Mutations in a minibinder directed at a bacterial DUF1844 protein

The target is a DUF1844 domain-containing protein from bacteria, with the sequence: MKCNPDLSDAPIDFSSFVISLSSSVLISLGEIPNPDTDETMVDVCLAKQTIQILEMLQEKTRGNLNDGEQELIDSILFDLRFKYVQHVKKTSH

Its binding site combines a helical surface with adjoining loops. The starting design is a 70-residue minibinder: SLSPERLAEIRQAADQIIVRVLFDYVDHPEEEAVREFESSLKNDLGLSEKLIRGFAPIFRVLFRIYKAAQ

The target's helices present nonpolar Ile19, Leu26, Leu72 and Ile76 among serines and the acidic Glu71 and Asp79, while a loop contributes Ile32, Pro33, Pro35 and Asp36. The binder meets this site with helices 1 and 3. All structures and outcomes here are computed, not measured. Each trial mutates the best design so far, called the parent, and is compared with it.

Trial 1 introduces P57I in helix 3, where the binder's proline only grazes target Ile32. The variant gives a gain in predicted affinity and becomes the parent. Ile57 rests against target Ile32 and Pro33. Removing a proline may suit the helix, and the longer side chain reaches further along the target loop.

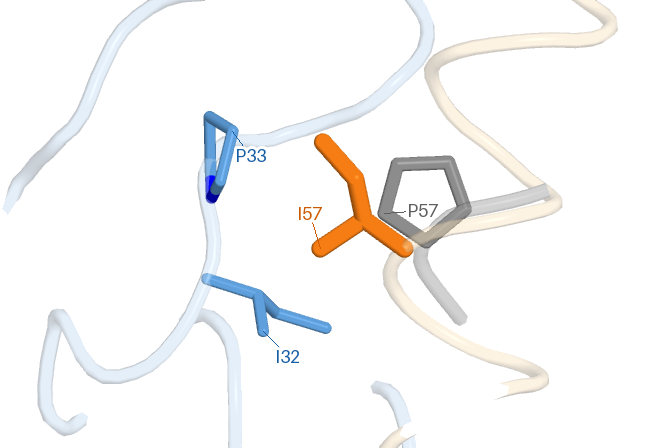
P57I beside target Ile32 and Pro33, with the old side chain gray, the new one orange and target residues blue. These views use one predicted model apiece and draw its polar contacts as dashes; the text counts only contacts that most of the models share.

Trial 2 makes F55Y at a helix 3 ring that lies against target Pro35. This variant should bind more tightly than the parent, according to the model, and is carried forward. Tyr55 keeps the proline contact and adds a hydrogen bond to target Asp36, so the hydroxyl probably accounts for the gain.

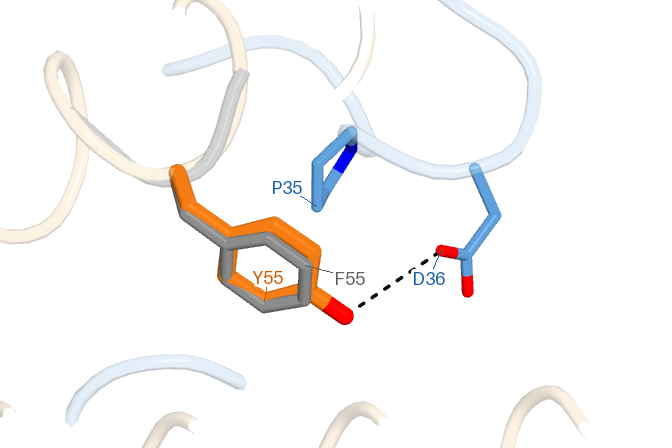
F55Y with target Pro35 and Asp36.

Trial 3 tests V19Y in helix 1, where the binder's valine sits against target Ser15, Ser16 and Ile19. The mutation is predicted to make binding far worse and is set aside. No reliable placement of the binder emerges, plausibly because a tyrosine ring cannot fit the space that valine occupies.

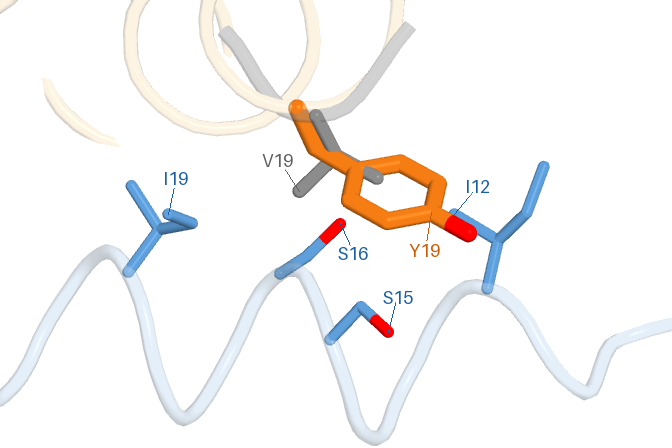
V19Y with target Ile12, Ser15, Ser16 and Ile19.

Trial 4 applies I65F to a helix 3 residue touching target Ser75, Ile76 and Asp79. The modelled complex seems much more loosely bound, and the parent stands. Phe65 retains target Ile76 and Asp79 but exchanges Ser75 for Leu26 and Lys83, while binder Ala13 picks up target Leu7. The contacts alone do not explain the loss, though the flat ring may fit less well than branched isoleucine.

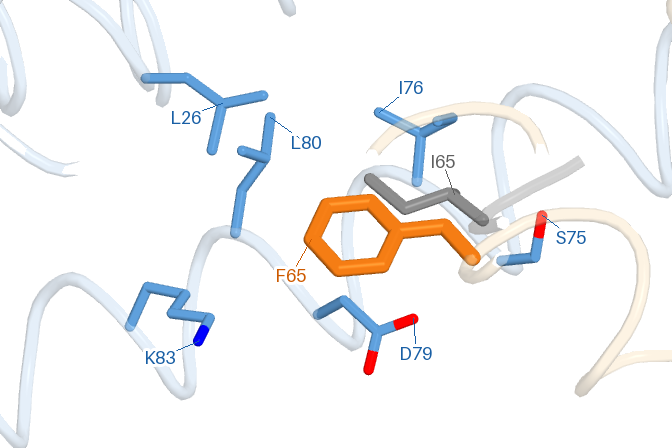
I65F among target Leu26, Ser75, Ile76, Asp79 and Lys83.

Trial 5 makes I58S in helix 3, where isoleucine nestles against target Ile32 and Pro35. The model indicates a greatly weakened interface, so Ile58 stays. The variant has no dependable binding mode. Small, polar serine presumably cannot cover this nonpolar part of the loop.

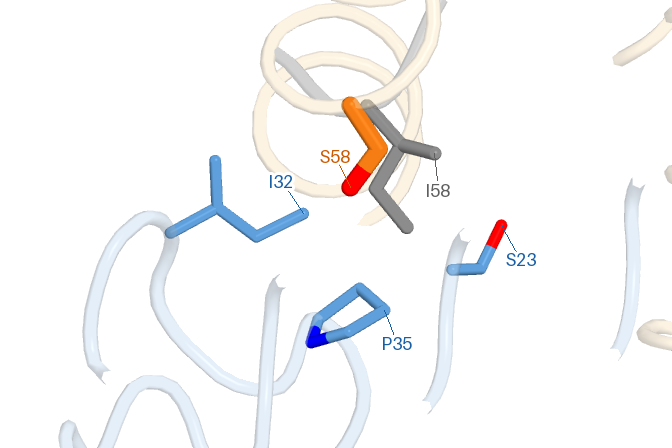
I58S laid onto the parent's pose, with target Ser23, Ile32 and Pro35.

Trial 6 combines Y66F and Q70H. Binder Tyr66, in helix 3, contacts target Glu71 and Leu72, and the binder's terminal Gln70 just brushes that glutamate. Predicted affinity rises, and both mutations are kept. Phe66 holds the same partners, His70 lies against target Glu71 and hydrogen-bonds to it, and binder Phe23 trades target Ser15 for Gly68. The hydrogen bond is a plausible contributor, but this trial cannot divide the credit.

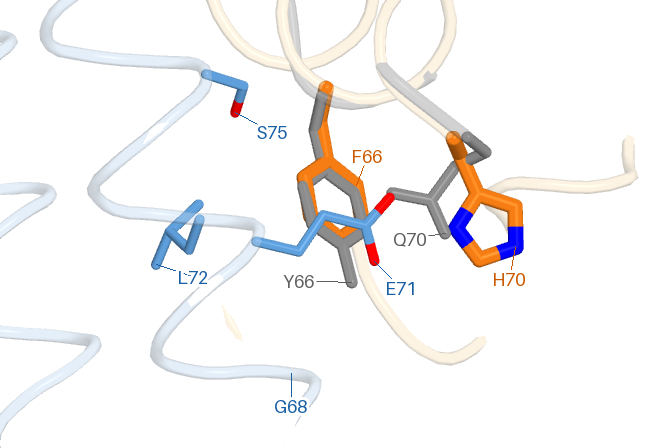
Y66F and Q70H with target Gly68, Glu71, Leu72 and Ser75.

Trial 7 introduces F66L, replacing the binder ring that meets target Glu71 and Leu72. The variant is expected to bind less tightly than the parent and is dropped. Leucine reaches the same residues, so the difference may lie in the broader surface that a ring offers them.

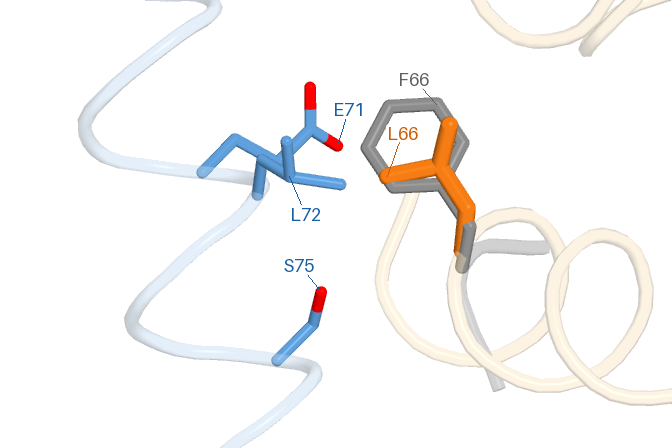
F66L with target Glu71, Leu72 and Ser75.

Trial 8 changes that ring again, with F66N opposite target Glu71 and Leu72. In the prediction, this makes the binder much worse at holding the target, and Phe66 remains. Asn66 scarcely reaches target Leu72, and binder Phe23, Ala69 and His70 lose their packing against target Leu72, Ser75 and Glu71, respectively. A large nonpolar residue here appears to support this whole end of the interface.

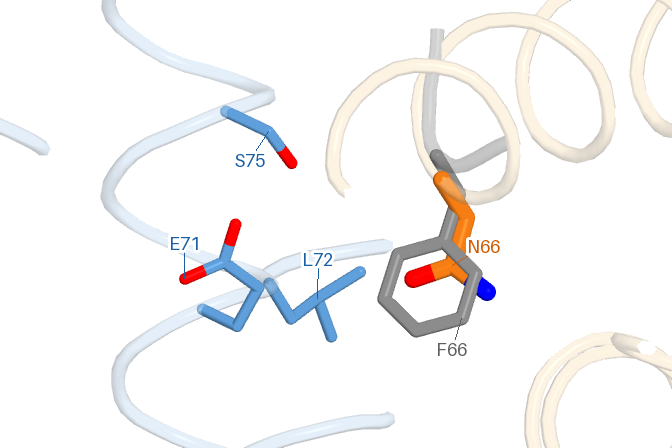
F66N beside target Glu71, Leu72 and Ser75.

Trial 9 pairs L7F with D15F in helix 1. Binder Leu7 touches target Asp36, and binder Asp15 lies against target Ile19 and Ser20. With both mutations, the computed complex seems far looser, and neither is kept. The binder's position becomes uncertain. Either ring could crowd the interface, and their effects cannot be separated.

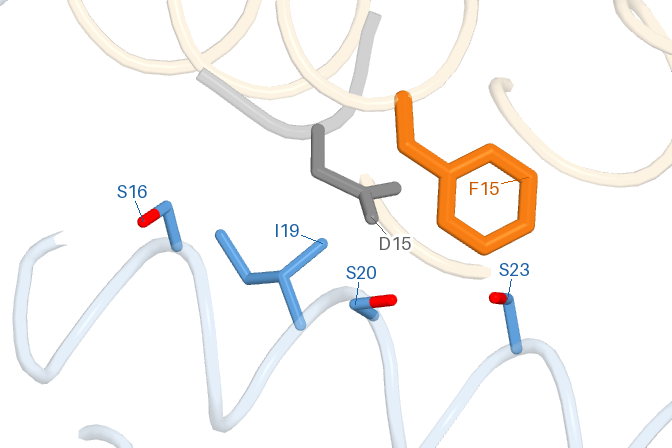
D15F with target Ser16, Ile19, Ser20 and Ser23.

Trial 10 makes D15A alone, shortening the binder side chain that contacts target Ile19 and Ser20. The model shows a sharply weakened interface, so aspartate is retained. Ala15 touches target Ser16 and Ile19 but no longer Ser20. The serine-rich surface may prefer the reach and polarity of aspartate, although no specific hydrogen bond establishes this.

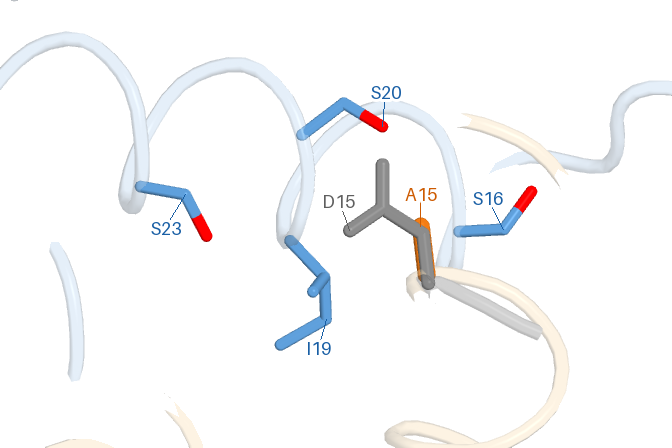
D15A with target Ser16, Ile19, Ser20 and Ser23.

Trial 11 tests I65E, where the binder's isoleucine meets target Ser75, Ile76 and Asp79. The result is a large loss of predicted affinity, leaving the parent unchanged. No trustworthy pose is obtained. Glutamate would remove nonpolar packing and bring a negative charge close to target Asp79, both probably unfavorable.

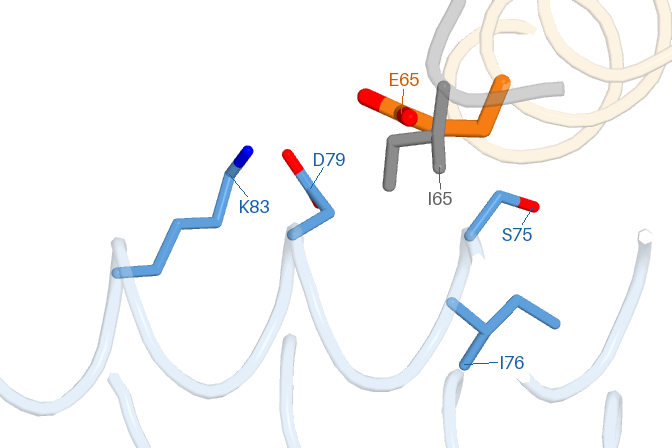
I65E with target Ser75, Ile76, Asp79 and Lys83.

Trial 12 introduces L7R at the helix 1 leucine next to target Asp36. The variant is expected to bind about as well as the parent and is not adopted. Arg7 preserves the contact and adds a salt bridge to that aspartate. The cost of desolvating the charges and ordering a flexible side chain may offset the attraction.

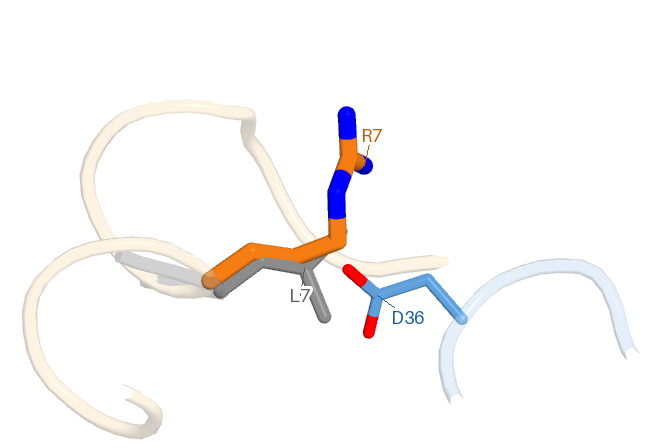
L7R beside target Asp36.

Trial 13 combines R11W in helix 1 with L62H in helix 3. Binder Arg11 forms a salt bridge with target Asp36, while binder Leu62 rests on target Ile19 and Leu26. Together they make predicted binding far worse and are discarded. The complex cannot be modelled with confidence. Losing the charge pair, placing polar histidine on a nonpolar patch, or both could be responsible.

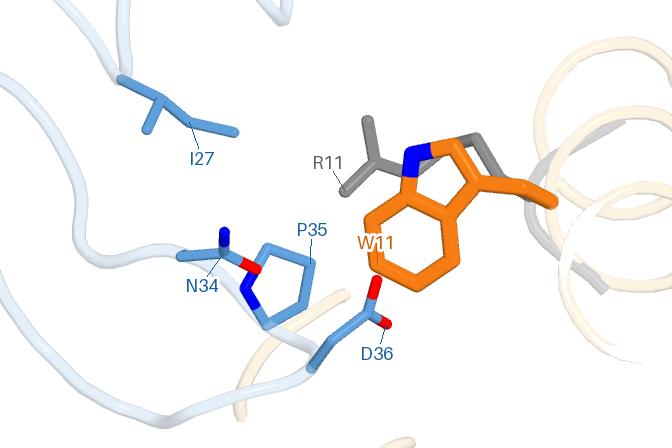
R11W laid onto the parent's pose, with target Ile27, Asn34, Pro35 and Asp36.

Trial 14 makes I57K, where the binder's isoleucine contacts target Ile32 and Pro33. With lysine, the modelled complex seems more tightly bound, and this variant becomes the parent. Lys57 keeps only the Pro33 contact, so packing does not explain the gain. Like isoleucine, it avoids a helical proline, and its charge may suit the acidic target loop around Asp38, though no salt bridge is seen.

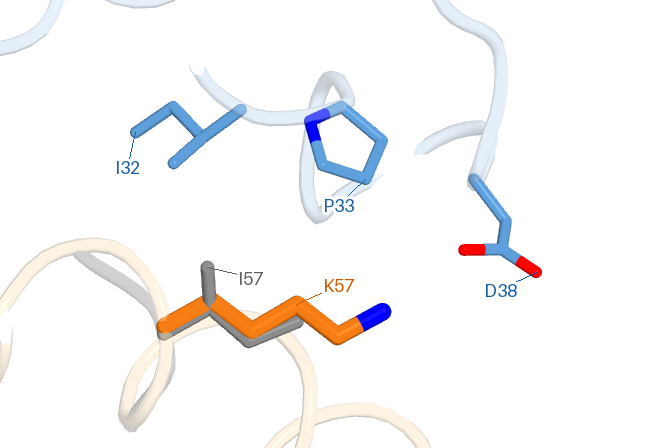
I57K with target Ile32, Pro33 and Asp38.

Trial 15 applies H70I to the binder's terminal residue, which both touches target Glu71 and hydrogen-bonds to it. The model reports a much weaker interface, and His70 stays. Isoleucine maintains contact but cannot form the hydrogen bond, suggesting that the polar interaction matters here.

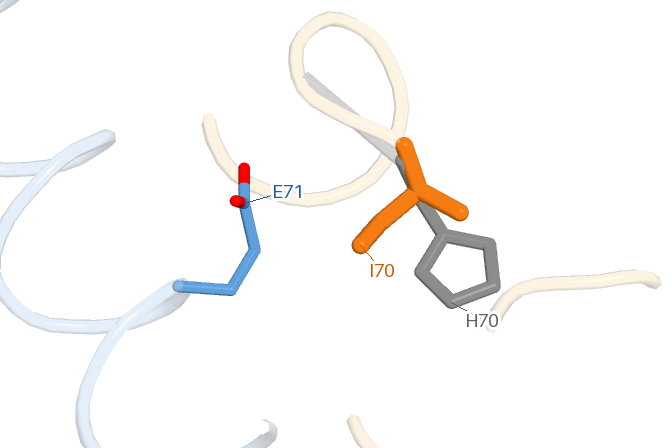
H70I beside target Glu71.

Trial 16 joins E5F and R11A in helix 1. Binder Glu5 touches target Met1, while binder Arg11 lies on target Pro35 and pairs with Asp36. Predicted affinity falls steeply, and both mutations are rejected. The binder adopts no well-defined pose. Loss of the salt bridge is a reasonable suspect, but E5F may also contribute.

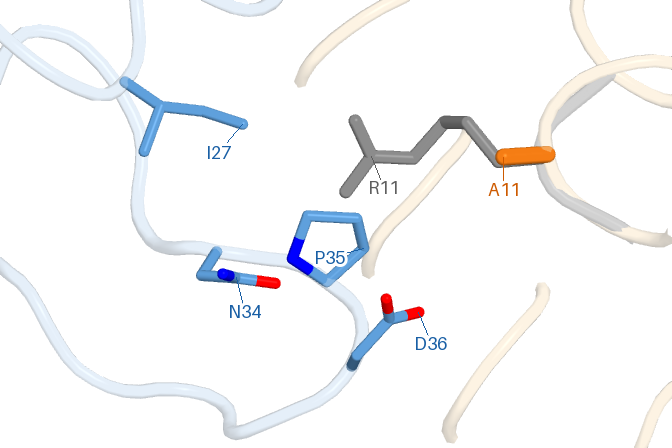
R11A laid onto the parent's pose, with target Ile27, Asn34, Pro35 and Asp36.

Trial 17 introduces I65Q and F66L in helix 3, where the isoleucine contacts target Ser75, Ile76 and Asp79 and the phenylalanine contacts target Glu71 and Leu72. The variant is predicted to bind far less tightly than the parent, which is retained. Its placement is unresolved. F66L was less damaging alone in an earlier parent, so polar glutamine probably adds to the harm.

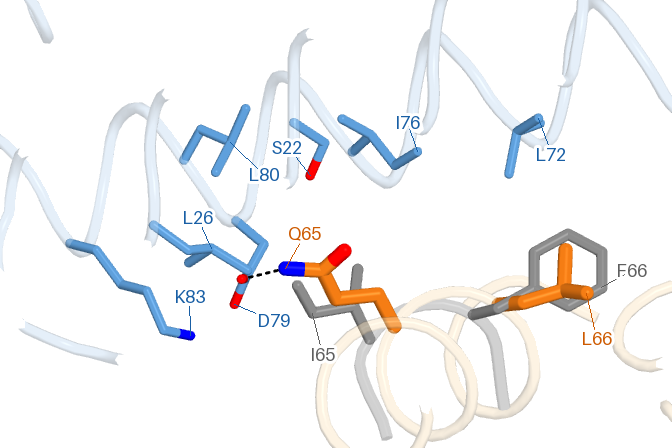
I65Q and F66L among target Leu26, Leu72, Ile76 and Asp79.

Trial 18 makes L62A at the helix 3 leucine spanning target Ile19 and Leu26. The mutation makes computed binding much worse and is not kept. No convincing arrangement of the complex results. Alanine would probably leave a gap over the nonpolar center of the site.

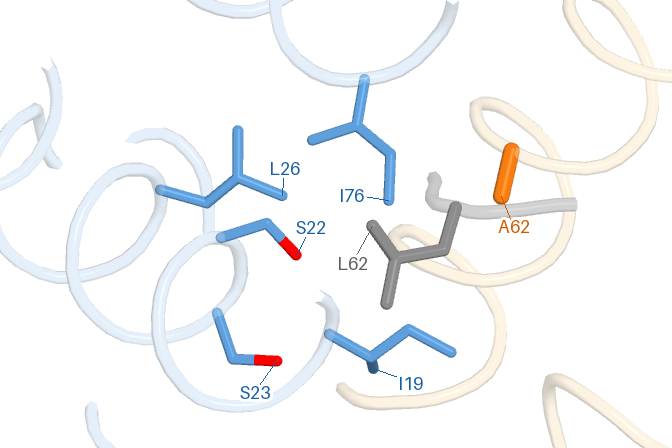
L62A with target Ile19, Ser22, Ser23, Leu26 and Ile76.

Trial 19 tests R11I, replacing the binder arginine that lies on target Pro35 and forms a salt bridge with Asp36. The predicted complex seems far more loosely bound, so the parent stands. The pose shifts, with binder Ile11 meeting target Ile27 and binder Leu2 reaching target Pro35. Binder Leu7 moves from target Asp36 to Met41, and binder Asp15 leaves target Ile19 and Ser20 to hydrogen-bond with Ser23. Arginine thus appears to help hold helix 1 in register.

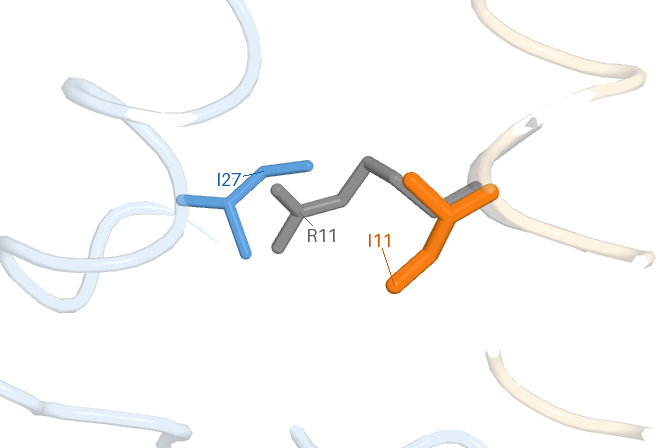
R11I with target Ile27, the parent binder laid onto the new pose.

The best design overall comes from trial 14 and carries F55Y, P57K, Y66F and Q70H relative to the start. It is predicted to bind far better than the starting design, and its sequence is: SLSPERLAEIRQAADQIIVRVLFDYVDHPEEEAVREFESSLKNDLGLSEKLIRGYAKIFRVLFRIFKAAH

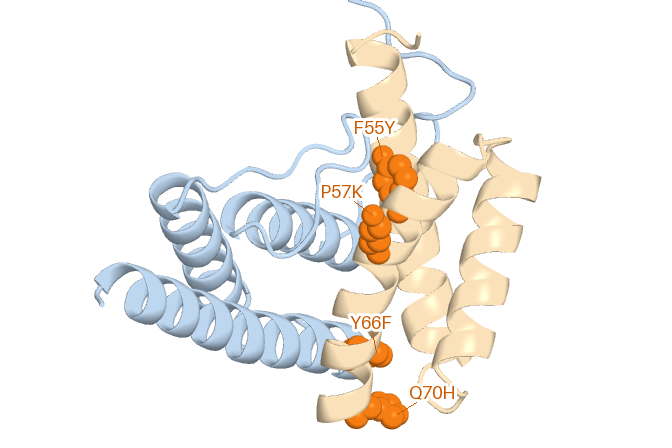
The whole final complex, with the target pale blue, the binder pale orange and side chains that differ from the start as orange spheres.

Against this target, the predictions favor a closely fitted nonpolar core. On the binder, this means compact Val19 against target Ser15, Ser16 and Ile19, Ile58 against target Ile32 and Pro35, Leu62 across target Ile19 and Leu26, and branched Ile65 at target Ile76. Beside target Leu72, binder position 66 does better with phenylalanine than with leucine or, especially, asparagine.

Around that core, they favor polar partners for the target's acidic residues: binder Arg11 and Tyr55 for target Asp36, and binder His70 for target Glu71. Lysine is the best residue tried at binder position 57, and aspartate at position 15, whereas an extra salt bridge from position 7 brings no evident benefit. The changes to avoid are bulky rings at binder positions 19 and 65, small or polar residues in the core, a negative charge facing target Asp79, and nonpolar replacements for binder Arg11, Asp15 or His70.